The target is a bacterial GCN5-like N-acetyltransferase with the sequence: MKPEIVLRPASINDLEILRRWDELPHVIESDPNDDWEWEIELNRDPPWREQFMAEIDGKPFGFLQIIDPTAEESHYWGGVSANLRAIDIWIGEEKYLGQGLGTAMMRWALAHCFAVPAVEAVLIDPLERNVRARRFYERLGFVEVEKRRFGSDDCVVYRLERSLWVEVP

The starting design is a 66-residue minibinder: MRRQLGEAKRILREEGLRALVAYLKENYDNPELAEWILREAVAWYKREFGGISEAEAIAYFRRVVR

Predicted structure:
């Protein structure tokens, strides 16, 4: 069963909602050291980044970021090839958890990334102890390729190759 | 991607620049990422509280972490 969702660009009009989601326990548990600096960042449009709000029935429920990790300004991913994308994804509204909406968002995101022919793989790096997220990515075909420590965060790097991506009709 | 700024800002505010630089040296193998985190935390601190020199903070970081 596939819920119908819409992905639209995030904008400064989403500031209050995104700030509220940042304070929610399930969001904090997935990314405890995160600070998005929404007021600054929603007023920027760097070419290495796309940010989307996910909506159902016209109501925002989640957030998706897709970046080019070779061009991202902090060099977070280090030296990586030019044919990758990296994803950050989460559901903000607790009532929408457990309803297949994360799967719908991720499938949209993967289709979006692989619509660019040069993109050969997608990366995502959940916390090592975030078993639920790790199982979710593994069910979608992501494979663990390494473990990395980012400051105090122990993360697992997952990779999904284009050759293993199957669009759902 | 993790935006690691929350902990950096907390350390800078609560413990000071030397503590932040020590934290970055200890916890980051990627000096470009560590310097970016420093720049962002210091810029934030300057906007919120004033009284910090970005140039001096970066110079100190490079002497310690380099």

Every structure and every effect on binding described here is a computational prediction, not a measurement.

The first candidate carries two binder substitutions, M1->G in the N-terminal loop and W36->R in helix 3, and it scores far below the starting design. Originally, M1 lies against the target's E72 and Y76 while its backbone hydrogen bonds to D88 and D125, and W36 rests on target S74. The altered binder cannot be placed reliably on the target, so there are no new contacts to read. Either loss of packing could be responsible, and the starting design remains the parent.

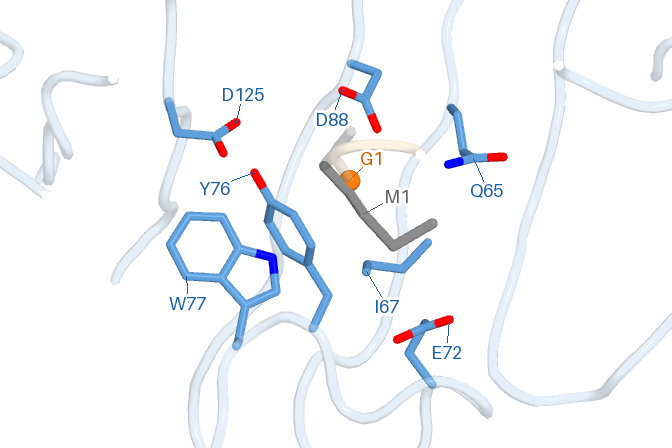
M1->G near target E72, Y76, D88 and D125, with the old side chain in gray, the new one in orange and the target's residues in blue. Each close-up shows one of several predicted models, with close polar atoms joined by dashes; the description keeps to bonds found in a majority of the models.

Next come E32->R and W44->Y, both in helix 3, and the prediction is about level with the parent. R32 keeps the glutamate's contact with target H75 and adds a hydrogen bond to it. W44 only grazes target E37, and the tyrosine finds no lasting partner. The extra hydrogen bond brings no evident net benefit, and neither substitution is kept.

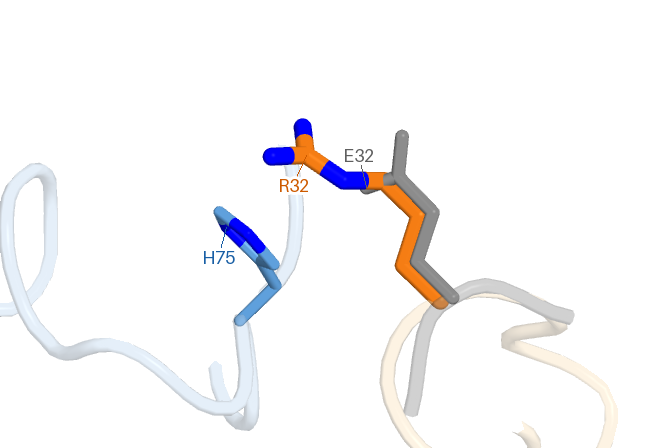
E32->R beside the target's H75.

With Q4->N in the N-terminal loop and E7->K in helix 1, the candidate comes out ahead in the prediction. Q4 reaches toward target F150 and D153, whereas the shorter N4 sits against N33 and hydrogen bonds through its backbone to D34. Position 7 likewise trades a hydrogen bond with target S152 for packing and a backbone hydrogen bond with N33. Nearby, binder R2 moves its salt bridge from target D31 to D125. A closer fit to the target's N33 loop may help, as may the added positive charge near an acidic surface. Both substitutions pass into the new parent.

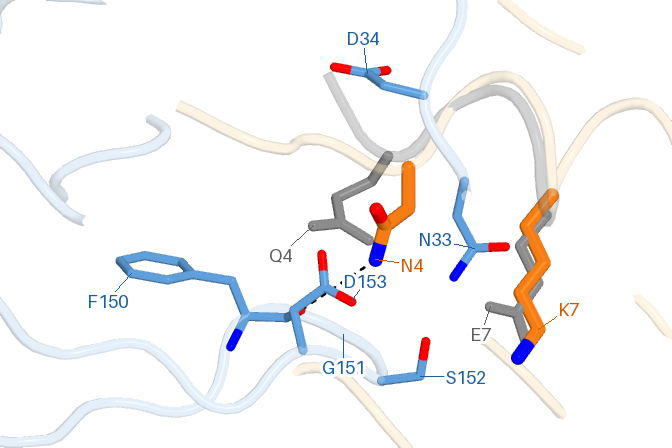
Q4->N and E7->K with target N33, D34, F150, S152 and D153.

Combining N4->H with E32->Y gives a candidate that scores below the parent. The histidine still touches target N33 and spreads across G151, S152 and D153, hydrogen bonding to the last, but it loses the backbone bond to D34. Y32 leans on target H75 much as the glutamate does. The lost bond is a plausible cost, though this pair alone cannot separate the two substitutions, and both are dropped.

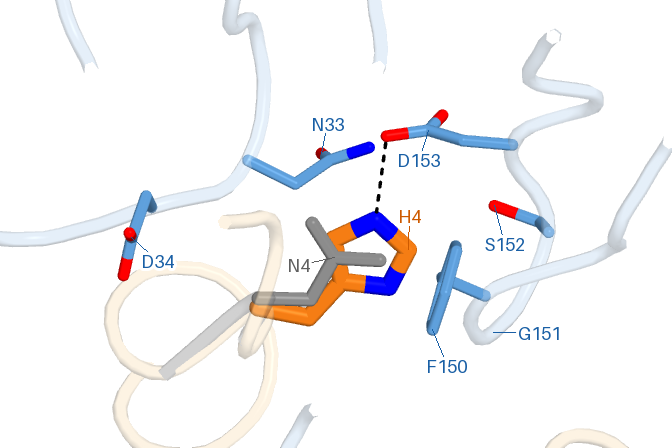
N4->H among target N33, D34, G151, S152 and D153.

E32->Y is then paired with E40->R, also in helix 3, and this candidate scores above the parent. E40 puts a negative charge close to target E37. Arginine turns that repulsion into salt bridges with the target's E37, E41 and E73, at the price of approaching its R44. Y32 again simply contacts target H75, so the charge reversal is the more obvious explanation, although it is not tested alone. Both substitutions are carried forward.

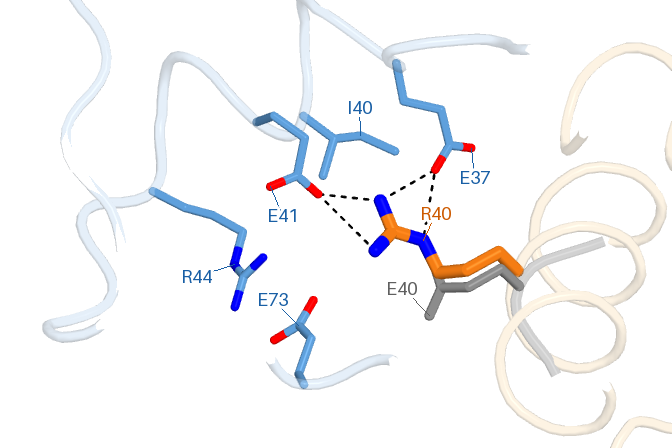
E40->R with the target's E37, E41, R44 and E73.

The next candidate has M1->Q, G6->E in helix 1 and Y23->H in helix 2. It comes out far behind in the prediction. Q1 preserves the backbone bonds to target D88 and D125 and the contact with Y76, but lacks methionine's packing against I67 and E72. E6 brings an acidic side chain up to target D34, and H23 gives up the tyrosine's hydrogen bond to target S152. Binder R2 and R3 also lose their salt bridges to target D125 and D34, respectively. Each substitution has a credible cost, and the parent stands.

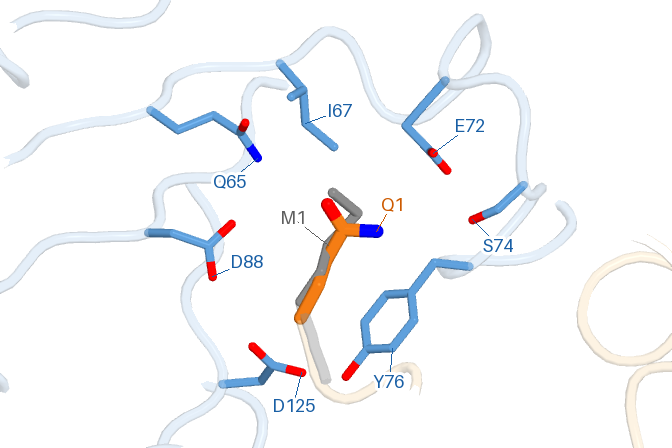
M1->Q near target I67, E72, Y76, D88 and D125.

R3->Y in the N-terminal loop, together with K7->L, leaves the prediction essentially unchanged. Y3 retains the backbone bond to target D34 and the contact with Y76, and replaces the D34 salt bridge with a hydrogen bond to E72 and a contact with S74. L7 holds on to target N33 but lets go of S152, which the lysine reaches in this parent. The surviving backbone bonds may explain why such different side chains are tolerated. The parent keeps R3 and K7.

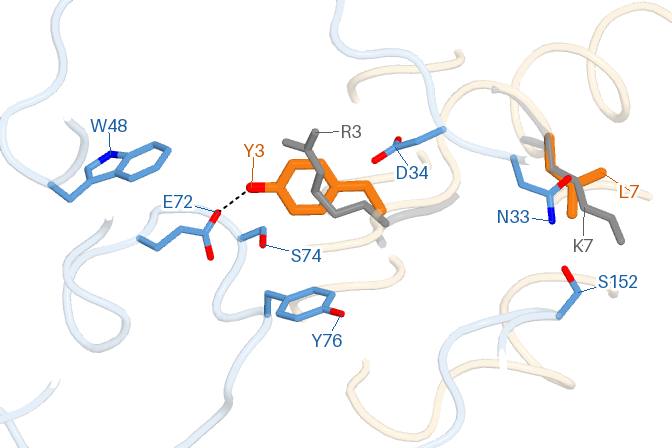
R3->Y and K7->L with target N33, D34, E72, S74, Y76 and S152.

A candidate with M1->R, G6->R and Y32->G falls behind the parent in the prediction. R1 keeps its backbone bonds and meets target W36 and Y76, but no longer I67 or E72. R6 adds contacts with target N33 and D34, while G32 has no side chain to offer target H75. Binder R2 loses its salt bridge to target D125, and binder R3 its backbone bond to target D34. Extra positive charge is apparently not enough on this acidic surface when existing contacts are disturbed, and none of these substitutions is retained.

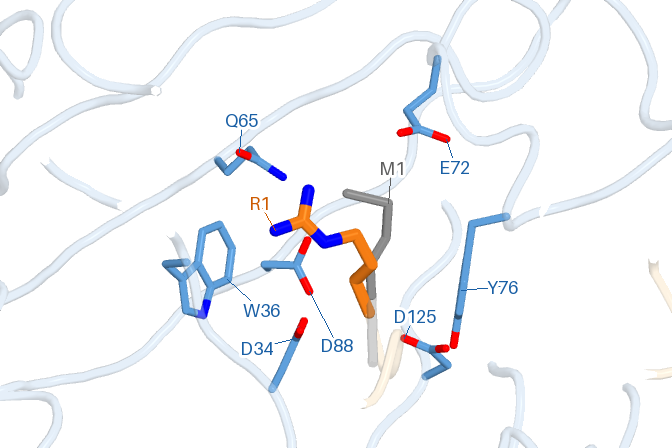
M1->R near target W36, E72, Y76, D88 and D125.

Y32->L and R40->D together score below the parent. Leucine maintains the contact with target H75. Aspartate, however, forfeits the salt bridges to the target's E37, E41 and E73 and puts a negative charge back beside E37. That electrostatic penalty is the likelier cause, and the parent is unchanged.

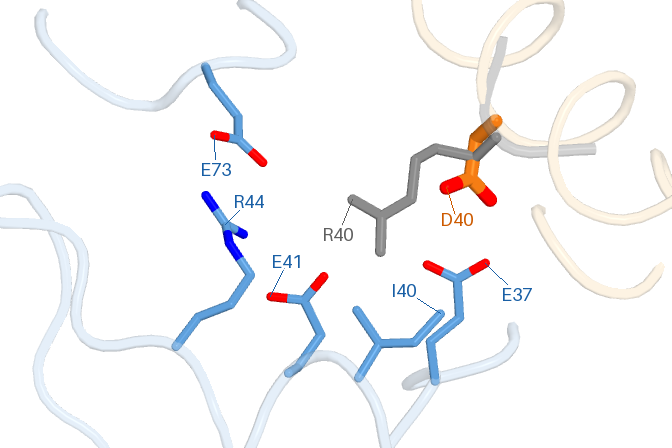
R40->D with target E37, E41, R44 and E73.

The following candidate changes each helix, with R10->K in the first, R18->E in the second and L38->V in the third, and it comes out ahead in the prediction. R10 hydrogen bonds to target N33, whereas K10 has no persistent partner, and positions 18 and 38 make no stable contact with the target before or after. Binder R2 does settle differently, gaining a salt bridge to target D153 and packing against D31 and D125 while leaving S30 and P126. The contacts at the substituted positions do not explain the gain, which may be indirect. This candidate becomes the parent.

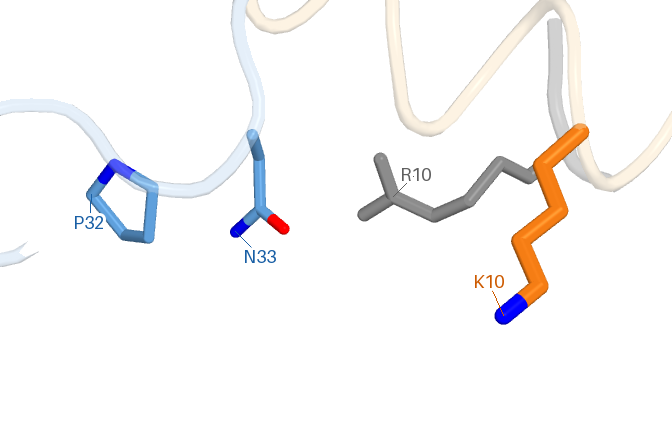
R10->K beside the target's P32 and N33.

With M1->P and K7->E, the design scores below its parent. Proline retains only the contact with target Y76, losing the packing against I67 and E72 and the backbone bonds to D88 and D125, probably because its ring constrains the terminal nitrogen. E7 keeps the backbone bond to target N33 and hydrogen bonds to S152, but returns a negative charge to an acidic neighborhood. Binder R2 also loses its salt bridge to target D153. Neither substitution goes forward.

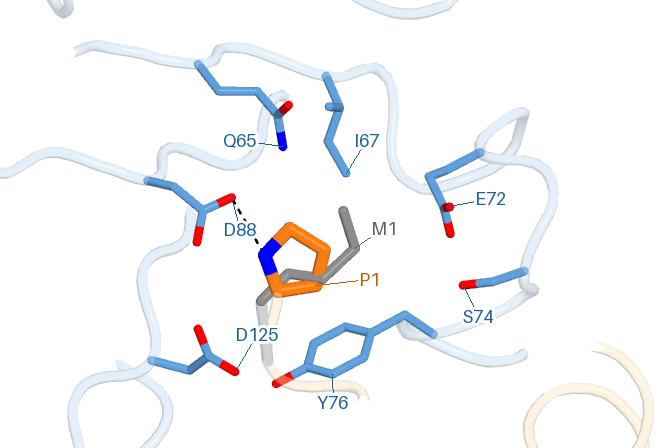
M1->P near target I67, E72, Y76, D88 and D125.

Y23->Q is tried with R40->F, and the pair comes out behind in the prediction. Glutamine does not reproduce the tyrosine's hydrogen bond to target S152. Phenylalanine only brushes the target's E37, E41 and E73, where arginine forms salt bridges, which suggests that bulk cannot stand in for charge at this patch. Both losses may contribute, and the parent stays.

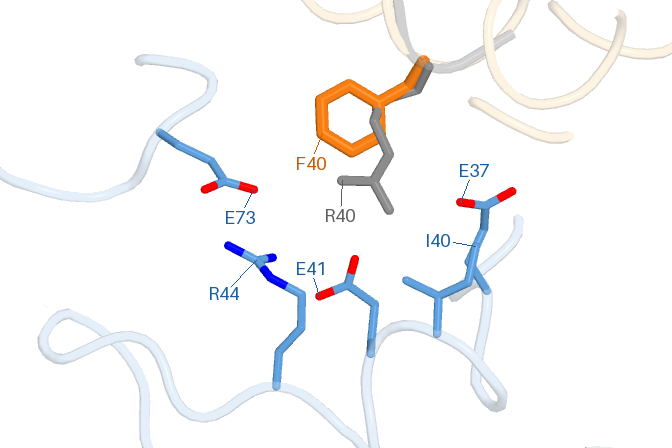
R40->F with target E37, E41, R44 and E73.

Another candidate combines K9->R in helix 1, N27->D in helix 2 and R40->A, and it scores below the parent. R9 forms the same salt bridges to target D35 and E37 as the lysine, and D27 touches target S152 as the asparagine does. Alanine is too short to reach the target's glutamates. That is the clearest loss, though the new charge at binder position 27 could also matter, and the candidate is set aside.

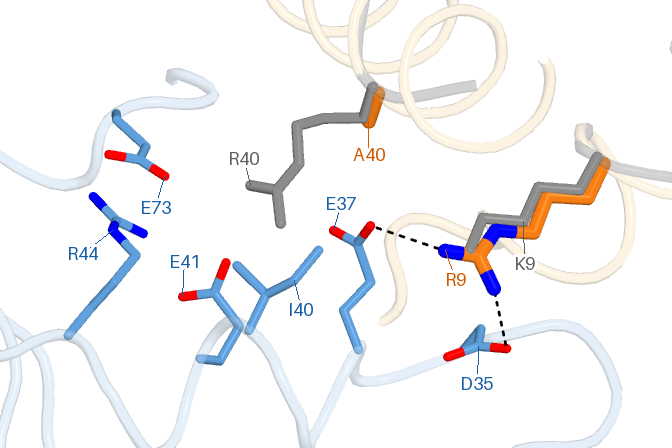
K9->R and R40->A with target D35, E37, E41 and E73.

R2->Y in the N-terminal loop, Y32->Q and R40->S put the next candidate far behind in the prediction. In the parent, R2 nestles against target D31, D125 and L127 and forms salt bridges with D125 and D153. Tyrosine abandons that site for target W36. Binder R3 shifts over to target D125, giving up its own links to D34 and E72, so the loop appears to rearrange. Q32 still meets target H75, but S40 scarcely reaches target E37. Removing arginines from two separate acidic sites probably accounts for the size of the drop, and the parent is retained.

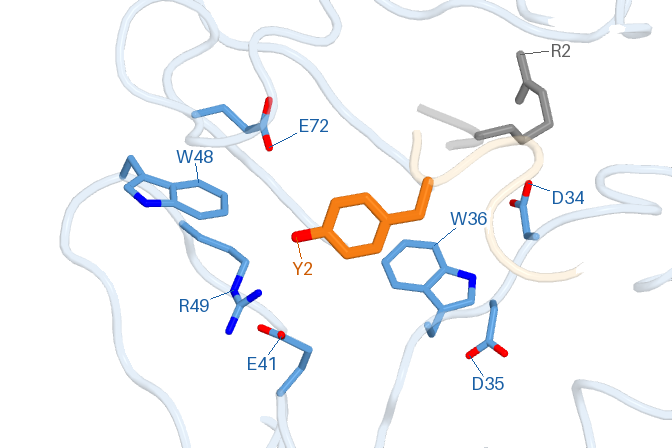
R2->Y with the target's D34, D35, W36 and E72.

G6->S, along with L33->I in helix 3, scores below the parent. Serine keeps the backbone bond to target N33 and adds contacts with D34 and D35. Isoleucine lies against target S74 and Y76 but lacks the leucine's backbone bond to S74. Binder M1 also loses its backbone bond to target D125, and binder R2 shifts. A side chain at position 6 may crowd the target's loop, or the beta-branched isoleucine may sit less well in the helix. Neither is adopted.

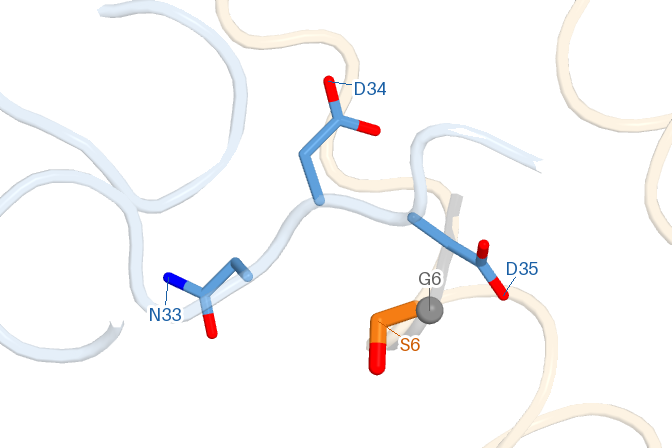
G6->S beside target N33, D34 and D35.

N30->Q, in the loop before helix 3, and Y32->L yield a candidate that scores about the same as the parent. The longer amide moves its hydrogen bond from the backbone of target H75 to that of Y76, and leucine takes over the tyrosine's contact with H75. These look like even exchanges, which supports the idea that R40->D causes the drop when it accompanies Y32->L. The parent is kept.

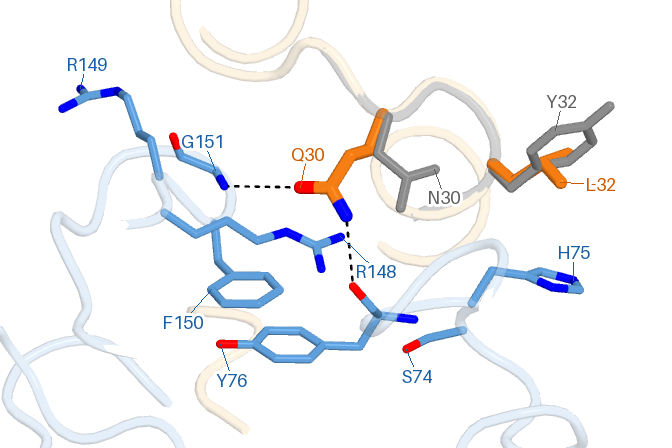
N30->Q and Y32->L near target S74, H75 and Y76.

The best design overall is therefore the one carrying Q4->N, E7->K, R10->K, R18->E, E32->Y, L38->V and E40->R. It scores far above the starting design, and its interface is predicted with confidence.

Its sequence is: MRRNLGKAKKILREEGLEALVAYLKENYDNPYLAEWIVRRAVAWYKREFGGISEAEAIAYFRRVVR

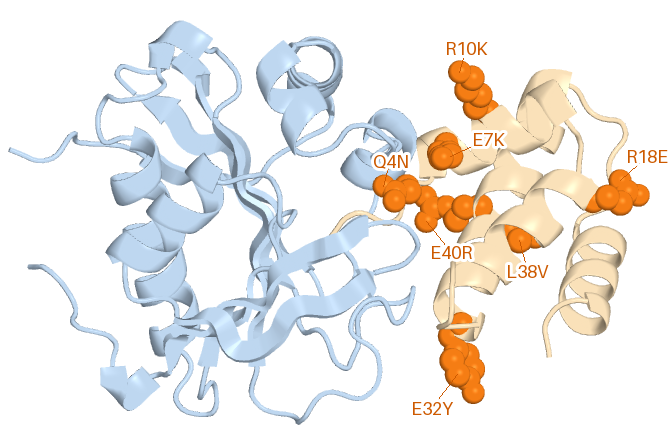
The whole final complex, with the target in pale blue, the binder in pale orange and the side chains that differ from the start as orange spheres.

Against this target, the predictions favor a binder whose N-terminal loop fits closely among acidic residues. They prefer methionine at position 1, with its side chain against target I67, E72 and Y76 and its backbone bonded to D88 and D125, and arginine at position 2, paired with target D125 and D153. Binder residues 3 to 7 hold target N33 and D34 largely through the backbone, with asparagine favored at 4, glycine at 6, and some latitude at 3 and 7.

Further along, the predictions favor positive charge where it has an acidic partner: lysine at 9 for target D35 and E37, arginine at 47 for E37, and especially arginine at 40 for E37, E41 and E73. Binder Y23 supplies a hydrogen bond to target S152, while Y32, L33 and W36 cover the target's stretch from E73 to Y76, with leucine apparently serving at 32 as well. The changes to avoid are replacing the binder's M1, R2 or Y23, adding a side chain at 6, and putting an acidic or uncharged residue at 40. Each of these is tested only alongside other substitutions, so the case is strongest at positions 1, 6 and 40, where several different replacements all come out behind in the prediction.